# Side-chain swaps in a minibinder for a Bdellovibrio YtkA-like domain

The starting design is a 72-residue helical minibinder that sits with its second and third helices against strands and loops of its target, a YtkA-like domain-containing protein from an unclassified Bdellovibrio. Every structure and binding outcome here is a computer prediction, not a measurement.

Target sequence: MKALIVAASLLLSFSAFAGTSPKAGDKSAVVCATDDAQTCVQLQFLADVNSSSESSFIVNIATANNAEIYNLKVDLWMKMGSHGHGSAPVEIENTSANVAKITNAWFVMSGPWLIRVDFDLNGQHQHLEIPVYVAQ

Starting binder: QAREEWEAIIANAPPERQEYLRDAAEALAYYADDPELREGVRRVYTRRGFLTPEQFERMFALLVEERERQAQ

Predicted starting complex, target first:
């Protein structure tokens, strides 16, 4: 007899708890475009994410029928009230059309940041934001 | 007066750096009381060669001066 189907809600709770600040090897949440549910981005962190040392990560972009993206841009953004600020530019090294290694990622302070991912796909610009909490 | 001077520091930088320097100056102007932001901007932007340490200190002093003037 199935006691209850409460286990699904616990999995979501553990995800949120475990993701307070990424460690090397961790994967981000998957973020998909609102106008194209088959276009999705997920990060895999290669270094711990903190404000005192360089971070690095892999950007993986899934697309319908493995369509290739173009003009990939990645930046770090922190929203602060009605304003925000970025950080120094990252370095981008594509390993394939839809996979890139990001290095030289420096978060200037701890707190909630967005990793913003922009690219062109099928003649349309896509903008996706992956939330990440940056440890001190 | 102080604003004109720090904008000159930005304007004298290579064009490819100016947007990042302007973003950093704006952040420092709004959050000058946050020592973590100040230290992070100083560390990252001087390490990346966008500012000399002397240019950073001058820019920050001007931003603080402008903020104190506006508080009067």
């Amino acid at each position: 007899m199935k006691a209850l189907i409460v286990a699904a809600s616990l999995l979501l709770s553990f995800s949120a708890f475990a993701g307070t600040s990424p460690k090397a090897g961790d994967k981000s949440a998957v973020v998909c475009a609102t106008d194209d549910a088959q276009t999705c981005v997920q990060l895999q962190f290669l270094a711990d994410v903190n404000s005192s040392s360089e971070s690095s990560f892999i950007v993986n972009i899934a697309t319908a029928n493995n369509a290739e993206i173009y003009n990939l841009k990645v930046d770090l953004w922190m929203k602060m009230g009605s304003h925000g600020h970025g950080s120094a530019p990252v370095e981008i090294e594509n390993t394939s059309a839809n996979v890139a290694k990001i290095t030289n990622a420096w978060f200037v302070m701890s707190g909630p940041w967005l990793i913003r991912v922009d690219f062109d796909l099928n003649g349309q610009h896509q903008h996706l934001e992956i939330p990440v909490y940056v440890a001190q | 007066q102080a604003r004109e001077e720090w904008e000159a520091i930005i304007a004298n930088a290579p064009p490819e750096r100016q947007e990042y320097l302007r973003d950093a100056a704006e952040a420092l102007a709004y959050y000058a009381d946050d020592p973590e932001l100040r230290e992070g901007v100083r560390r990252v932007y001087t390490r990346r060669g966008f500012l000399t340490p002397e240019q950073f200190e001058r820019m920050f002093a001007l931003l603080v001066e402008e903020r104190e003037r506006q508080a009067q």

On binder helix 2, Y20 rests against target P89, D23 hydrogen-bonds to the target's G86 backbone, and A27 and Y30 meet target H85 and H83. In the following loop, Y31 holds target M80.

On helix 3, E36 and L37 lie against target M109, while E36 and R43 hydrogen-bond to target S110 and S51, respectively. V44 covers target W106 and V108, and R47 also leans on W106. R48 and the nearby loop residue F50 engage the target around P89.

Each variant is built from and compared with the incumbent, the best design so far. All swaps are in the binder.

## E36→R and R48→K

Computed binding falls sharply with E36→R and R48→K. E36 accepts hydrogen bonds from target S110, a role arginine cannot fill, and lysine lacks the broad guanidinium that R48 brings to target A88, P89 and N104. The variant cannot be placed reliably, and either swap could be responsible.

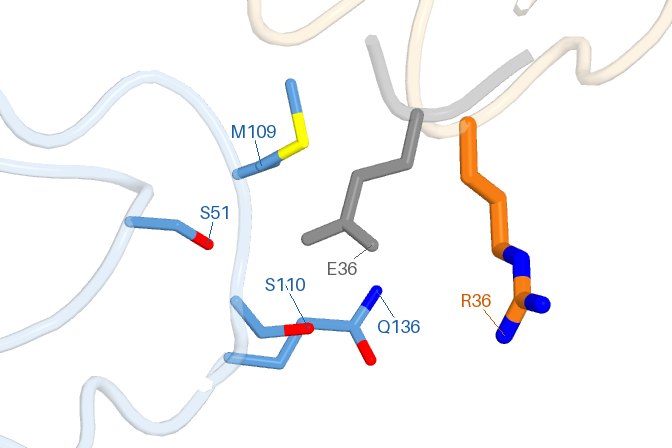
E36→R near target M109 and S110, with the old side chain gray, the new one orange and target residues blue. These views use one predicted model apiece and draw its polar contacts as dashes; only those that persist from model to model count as bonds in the text.

## E26→R and Y30→K

With E26→R and Y30→K, predicted binding is reduced. E26 has no lasting target contact, but Y30 lies against and hydrogen-bonds to target H83. Losing that ring is a plausible cause, although the variant's position is too uncertain to check.

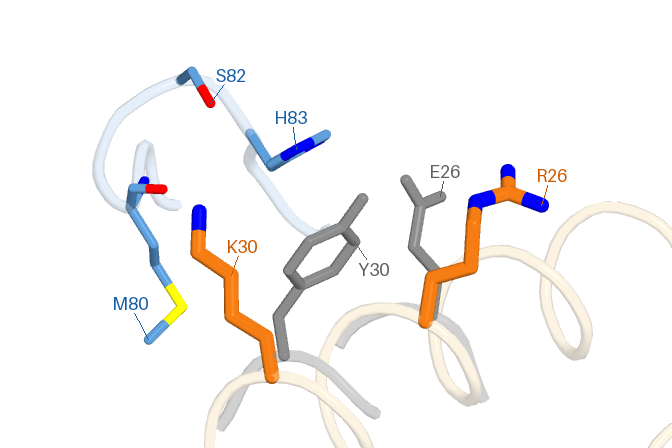
Y30→K and E26→R overlaid on the incumbent's pose, near target M80, S82 and H83.

## A32→P and L62→A

A32→P with L62→A is expected to make a much stronger binder. Neither position contacts the target steadily, before or after. Elsewhere, binder Y20 gains contact with target A88, and Y45 settles against target S87, hydrogen-bonding to its backbone.

The effect seems indirect: proline may stiffen the loop between the binding helices, or the smaller alanine on helix 4 may let the helices shift. Their shares cannot be separated. This variant becomes the incumbent, and both swaps carry forward.

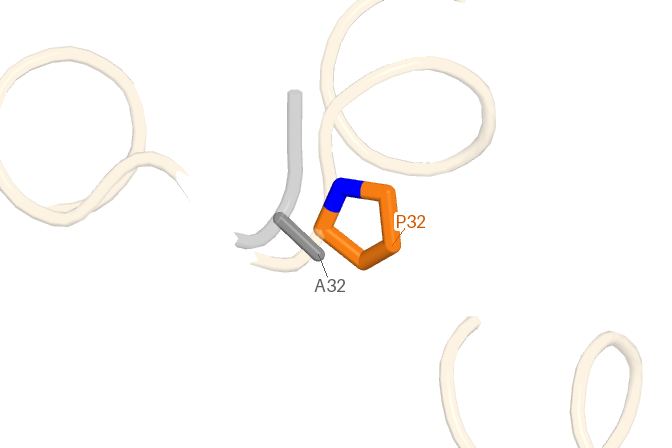
A32→P, with no target residue close enough to draw.

## Y31→R and R48→K

Predicted binding goes down for Y31→R with R48→K. R31 still touches target M80 but loses tyrosine's hydrogen bond to its backbone. K48 keeps the bonds to the target's P89 and N104 backbone and even reaches W106, while binder Y45 loses its bond to target S87. The missing hydrogen bonds may outweigh the gains.

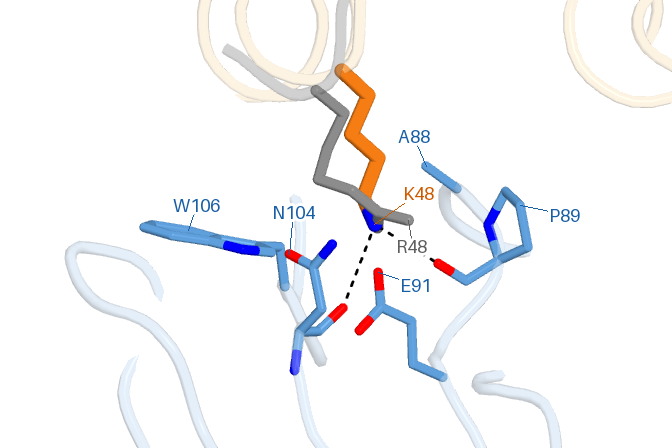
R48→K among target A88, P89, N104 and W106.

## D23→P and R48→L

Combining D23→P and R48→L greatly reduces predicted binding, and no dependable placement emerges. Both side chains lose the ability to hydrogen-bond to target backbone, at G86 for D23 and at P89 and N104 for R48. Proline may also kink helix 2.

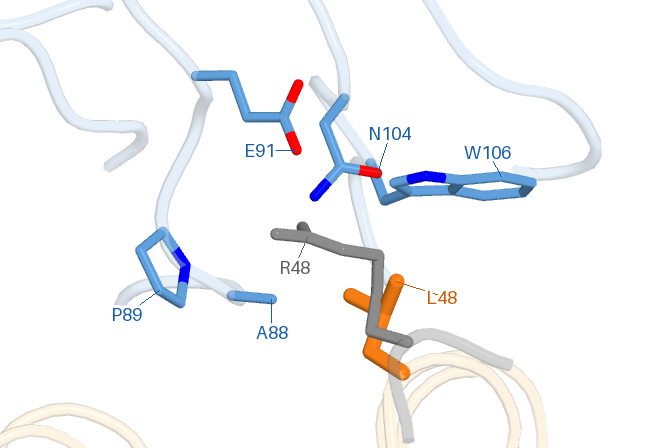
R48→L beside target A88, P89 and N104.

## Y31→V and E36→L

The variant with Y31→V and E36→L is expected to be a far weaker binder. Hydrocarbon replaces the polar groups that bond to target M80 and S110, and valine has much less reach than tyrosine. These losses may explain why the binder finds no clear position.

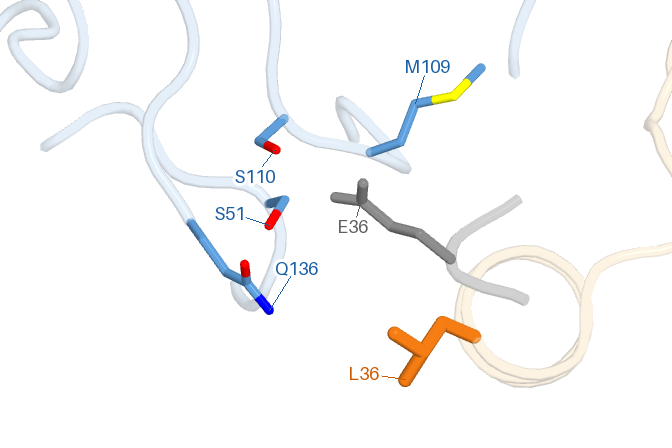
E36→L near target M109 and S110.

## R47→N and F50→L

After R47→N and F50→L, computed binding drops steeply. The short asparagine loses arginine's contact with target W106, and L50 touches target A88 instead of P89. Long, positively charged side chains lie well against tryptophan, as aromatic rings do against proline, so both losses could matter.

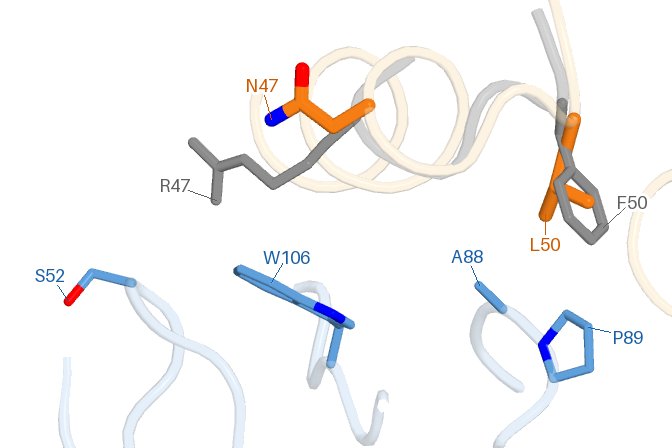
F50→L and R47→N with target A88, P89 and W106.

## Y31→E and L37→K

Y31→E and L37→K together bring a large fall in predicted binding. E31 lets go of target M80, and K37 keeps target M109 but loses H85. Charges probably suit these methionines poorly. Other contacts rearrange too: binder Y30 moves from target H83 to M80, and E36 gains target S51 and Q136, but Y45 and R48 lose backbone bonds to target S87 and N104.

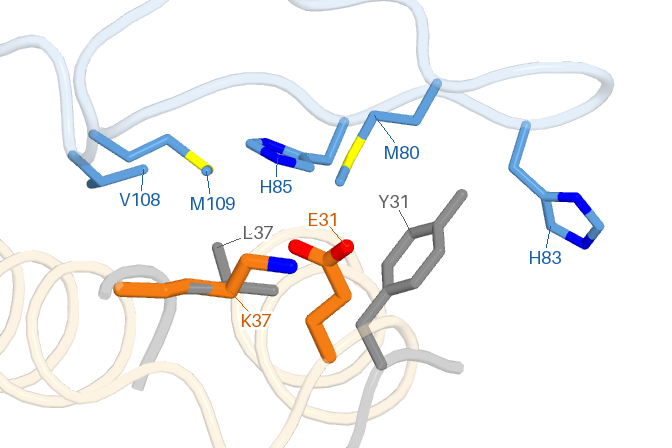
L37→K and Y31→E near target M80, H85 and M109.

## Y20→M and E36→W

Computed binding is much lower with Y20→M and E36→W. Flexible methionine replaces the ring lying against target A88 and P89, and bulky tryptophan cannot reproduce glutamate's bonds to target S110. How the variant would sit is unresolved, so these explanations are tentative.

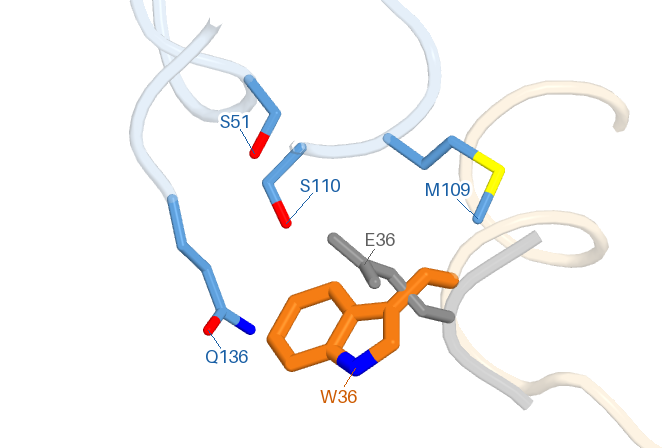
E36→W overlaid on the incumbent's pose, near target M109 and S110.

## D23→E and A62→L

D23→E with A62→L, which restores the original leucine, lowers predicted binding. E23 keeps the bond to the target's G86 backbone but no longer rests against H85, and binder Y20 loses target A88. L62 stays clear of the target. Glutamate's extra length may fit poorly, or the leucine may undo part of the earlier gain.

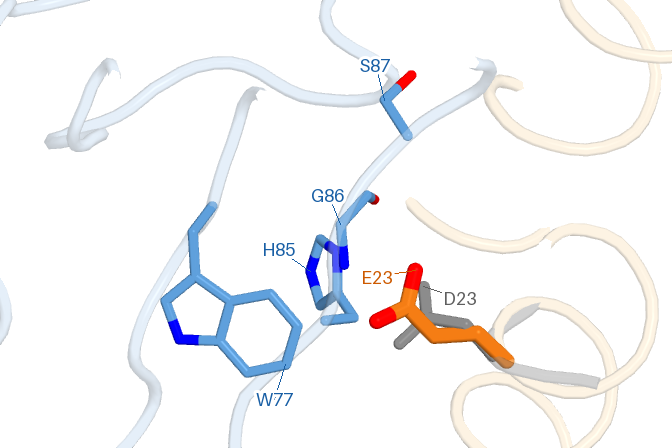
D23→E beside target W77, H85 and G86.

## D23→L and E36→G

A far weaker binder is expected from D23→L and E36→G. The carboxylates that bond to target G86 and S110 both disappear, and glycine may also loosen helix 3. The model cannot settle on a bound arrangement.

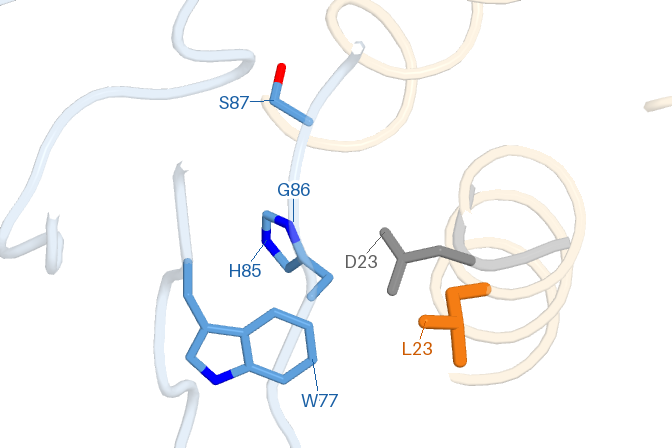
D23→L overlaid on the incumbent's pose, near target H85 and G86.

## E36→Y and R43→K

Predicted binding is heavily reduced by E36→Y with R43→K. Tyrosine can hydrogen-bond, but its shape is unlikely to match glutamate's fit at target S110. Lysine keeps the charge of R43 yet may miss the target's S51 backbone. The variant's placement is too doubtful to tell.

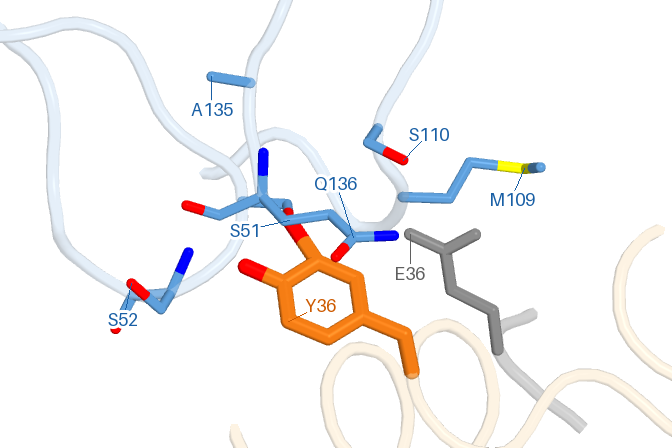
E36→Y near target S51, M109 and S110.

## E36→F and G40→V

With E36→F and G40→V, computed binding goes far down, leaving no trustworthy pose. Phenylalanine cannot hydrogen-bond to target S110. G40 only grazes target V108, but this need not mean there is room to fill: glycine may be what lets the helix approach so closely.

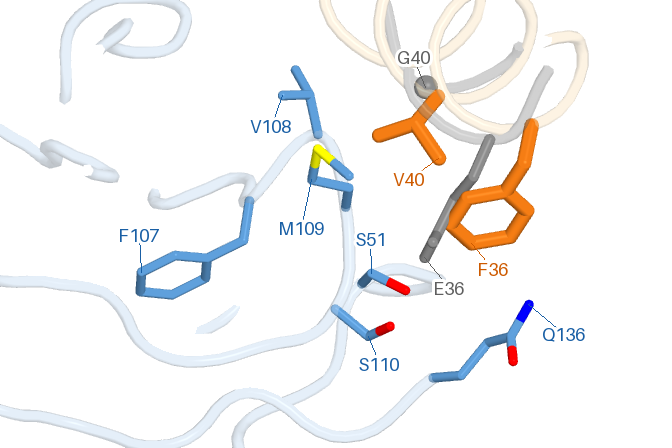
E36→F and G40→V overlaid on the incumbent's pose, near target V108, M109 and S110.

## G40→F and V41→Y

The pair G40→F and V41→Y is expected to bind much more weakly. Large rings replace the glycine skimming target V108 and the valine resting against it. Crowding is a reasonable guess, though there is no reliable bound structure to confirm it.

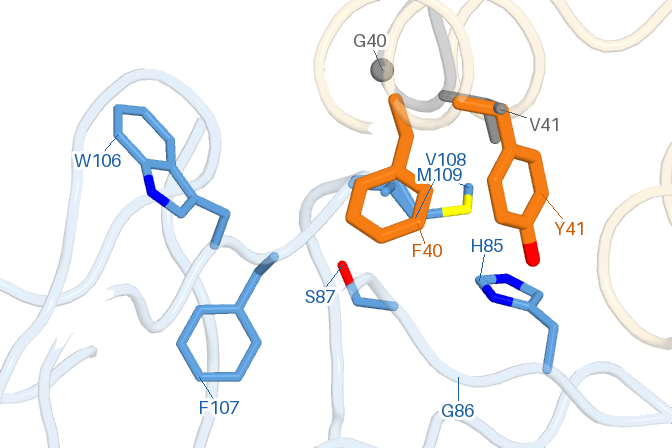
V41→Y and G40→F overlaid on the incumbent's pose, near target W106, V108 and M109.

## Y20→V and G40→V

Computed binding drops substantially for Y20→V with G40→V, and the binder's location becomes uncertain. Valine may be too short at position 20 to cover target A88 and P89, yet too bulky at position 40 beside target V108.

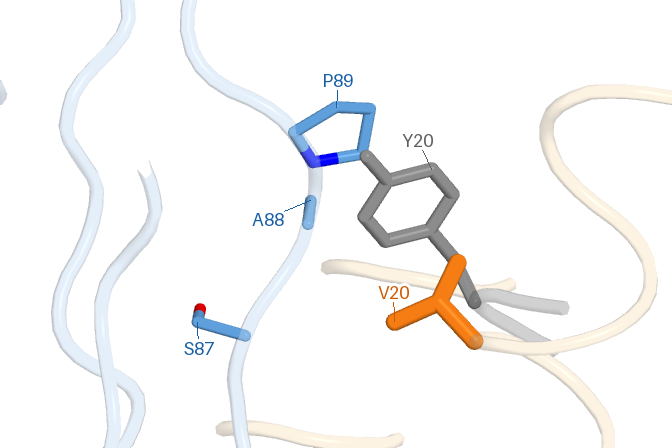
Y20→V overlaid on the incumbent's pose, near target S87, A88 and P89.

## Q1→E and D23→E

Q1→E with D23→E reduces predicted binding. Position 1 has no steady target contact with either residue. E23 merely brushes target W77 and G86, losing aspartate's hydrogen bond and its contact with target H85. Binder Y20 and V41 also lose target A88 and V108. This points toward position 23, though the terminal swap is not excluded.

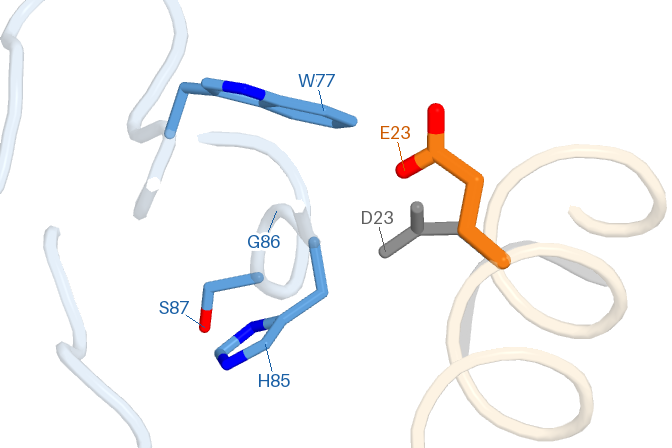
D23→E with target W77, H85, G86 and S87.

## V41→P and R48→V

For V41→P and R48→V, predicted binding is greatly reduced. Proline may distort helix 3 where it meets target V108, and valine cannot supply arginine's bonds to the target's P89 and N104 backbone. No convincing placement remains.

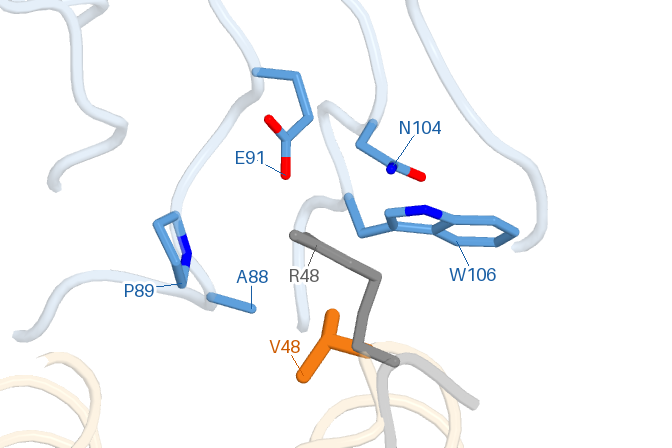
R48→V near target A88, P89 and N104.

## D23→E and F50→Y

D23→E alongside F50→Y sends computed binding down sharply. Y50 retains contact with target P89, but E23 again only skims target W77 and G86, and binder Y45 loses target S87. Every variant with E23 fares worse, suggesting that length matters here as well as charge. The added hydroxyl at position 50 may contribute too.

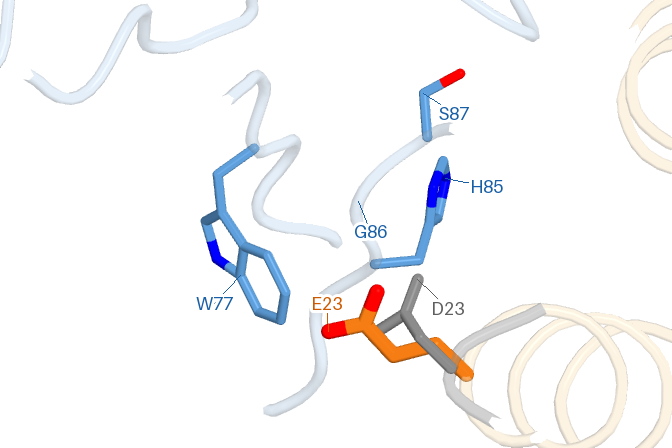
D23→E alongside target H85, G86 and S87.

## R47→K and R69→E

With R47→K and R69→E, predicted binding is improved. K47 lies against target W106 as arginine does, keeping a long, positive side chain at the ring. Position 69, on helix 4, has no steady target contact before or after. The contacts do not explain the gain, and neither swap can be credited alone. This variant becomes the incumbent.

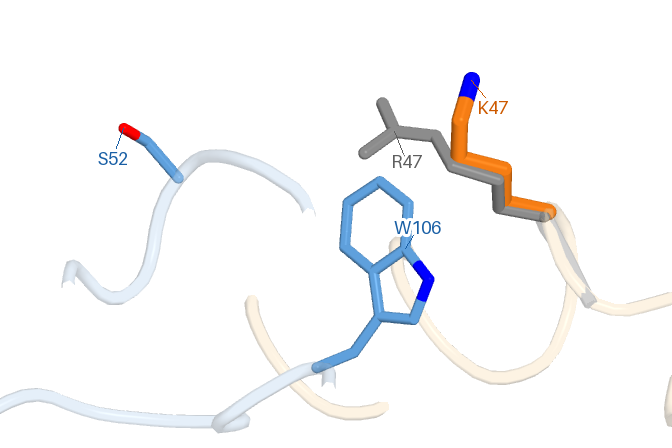
R47→K beside target S52 and W106.

## The resulting design

The best design overall carries A32→P, L62→A, R47→K and R69→E. It is expected to be a much stronger binder than the starting design, and its interface is modelled with confidence.

Final binder: QAREEWEAIIANAPPERQEYLRDAAEALAYYPDDPELREGVRRVYTKRGFLTPEQFERMFAALVEEREEQAQ

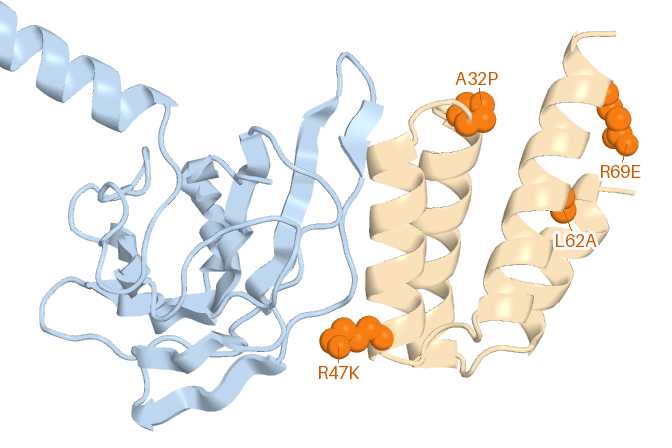
The final complex, with the target pale blue, the binder pale orange and the side chains that differ from the start as orange spheres.

## What this target wants from a binder

The predictions favor polar side chains that reach the target's exposed backbone: the short carboxylate of D23 at target G86, E36 at S110, R43 at S51, and R48 at P89 and N104. Binder Y31 and Y45 combine such bonds with close packing, at target M80 and at S87 and A88, respectively.

Around these, the favored binder has rings, with Y20 and F50 against target P89 and Y30 against target H83. Its compact nonpolar residues cover the rest: A27 at target H85, L37 at M109, and V41 and V44 at V108. Position 47 appears to suit a long, positive side chain beside target W106.

The predictions argue against replacing E36, lengthening D23, giving up the tyrosines, making position 48 nonpolar, adding bulk at 40 and 41, or putting proline inside the binding helices. Since all swaps come in pairs, these single-position preferences remain inferences. Positions away from the interface also deserve attention, because the largest predicted gain comes from swaps with no steady target contact.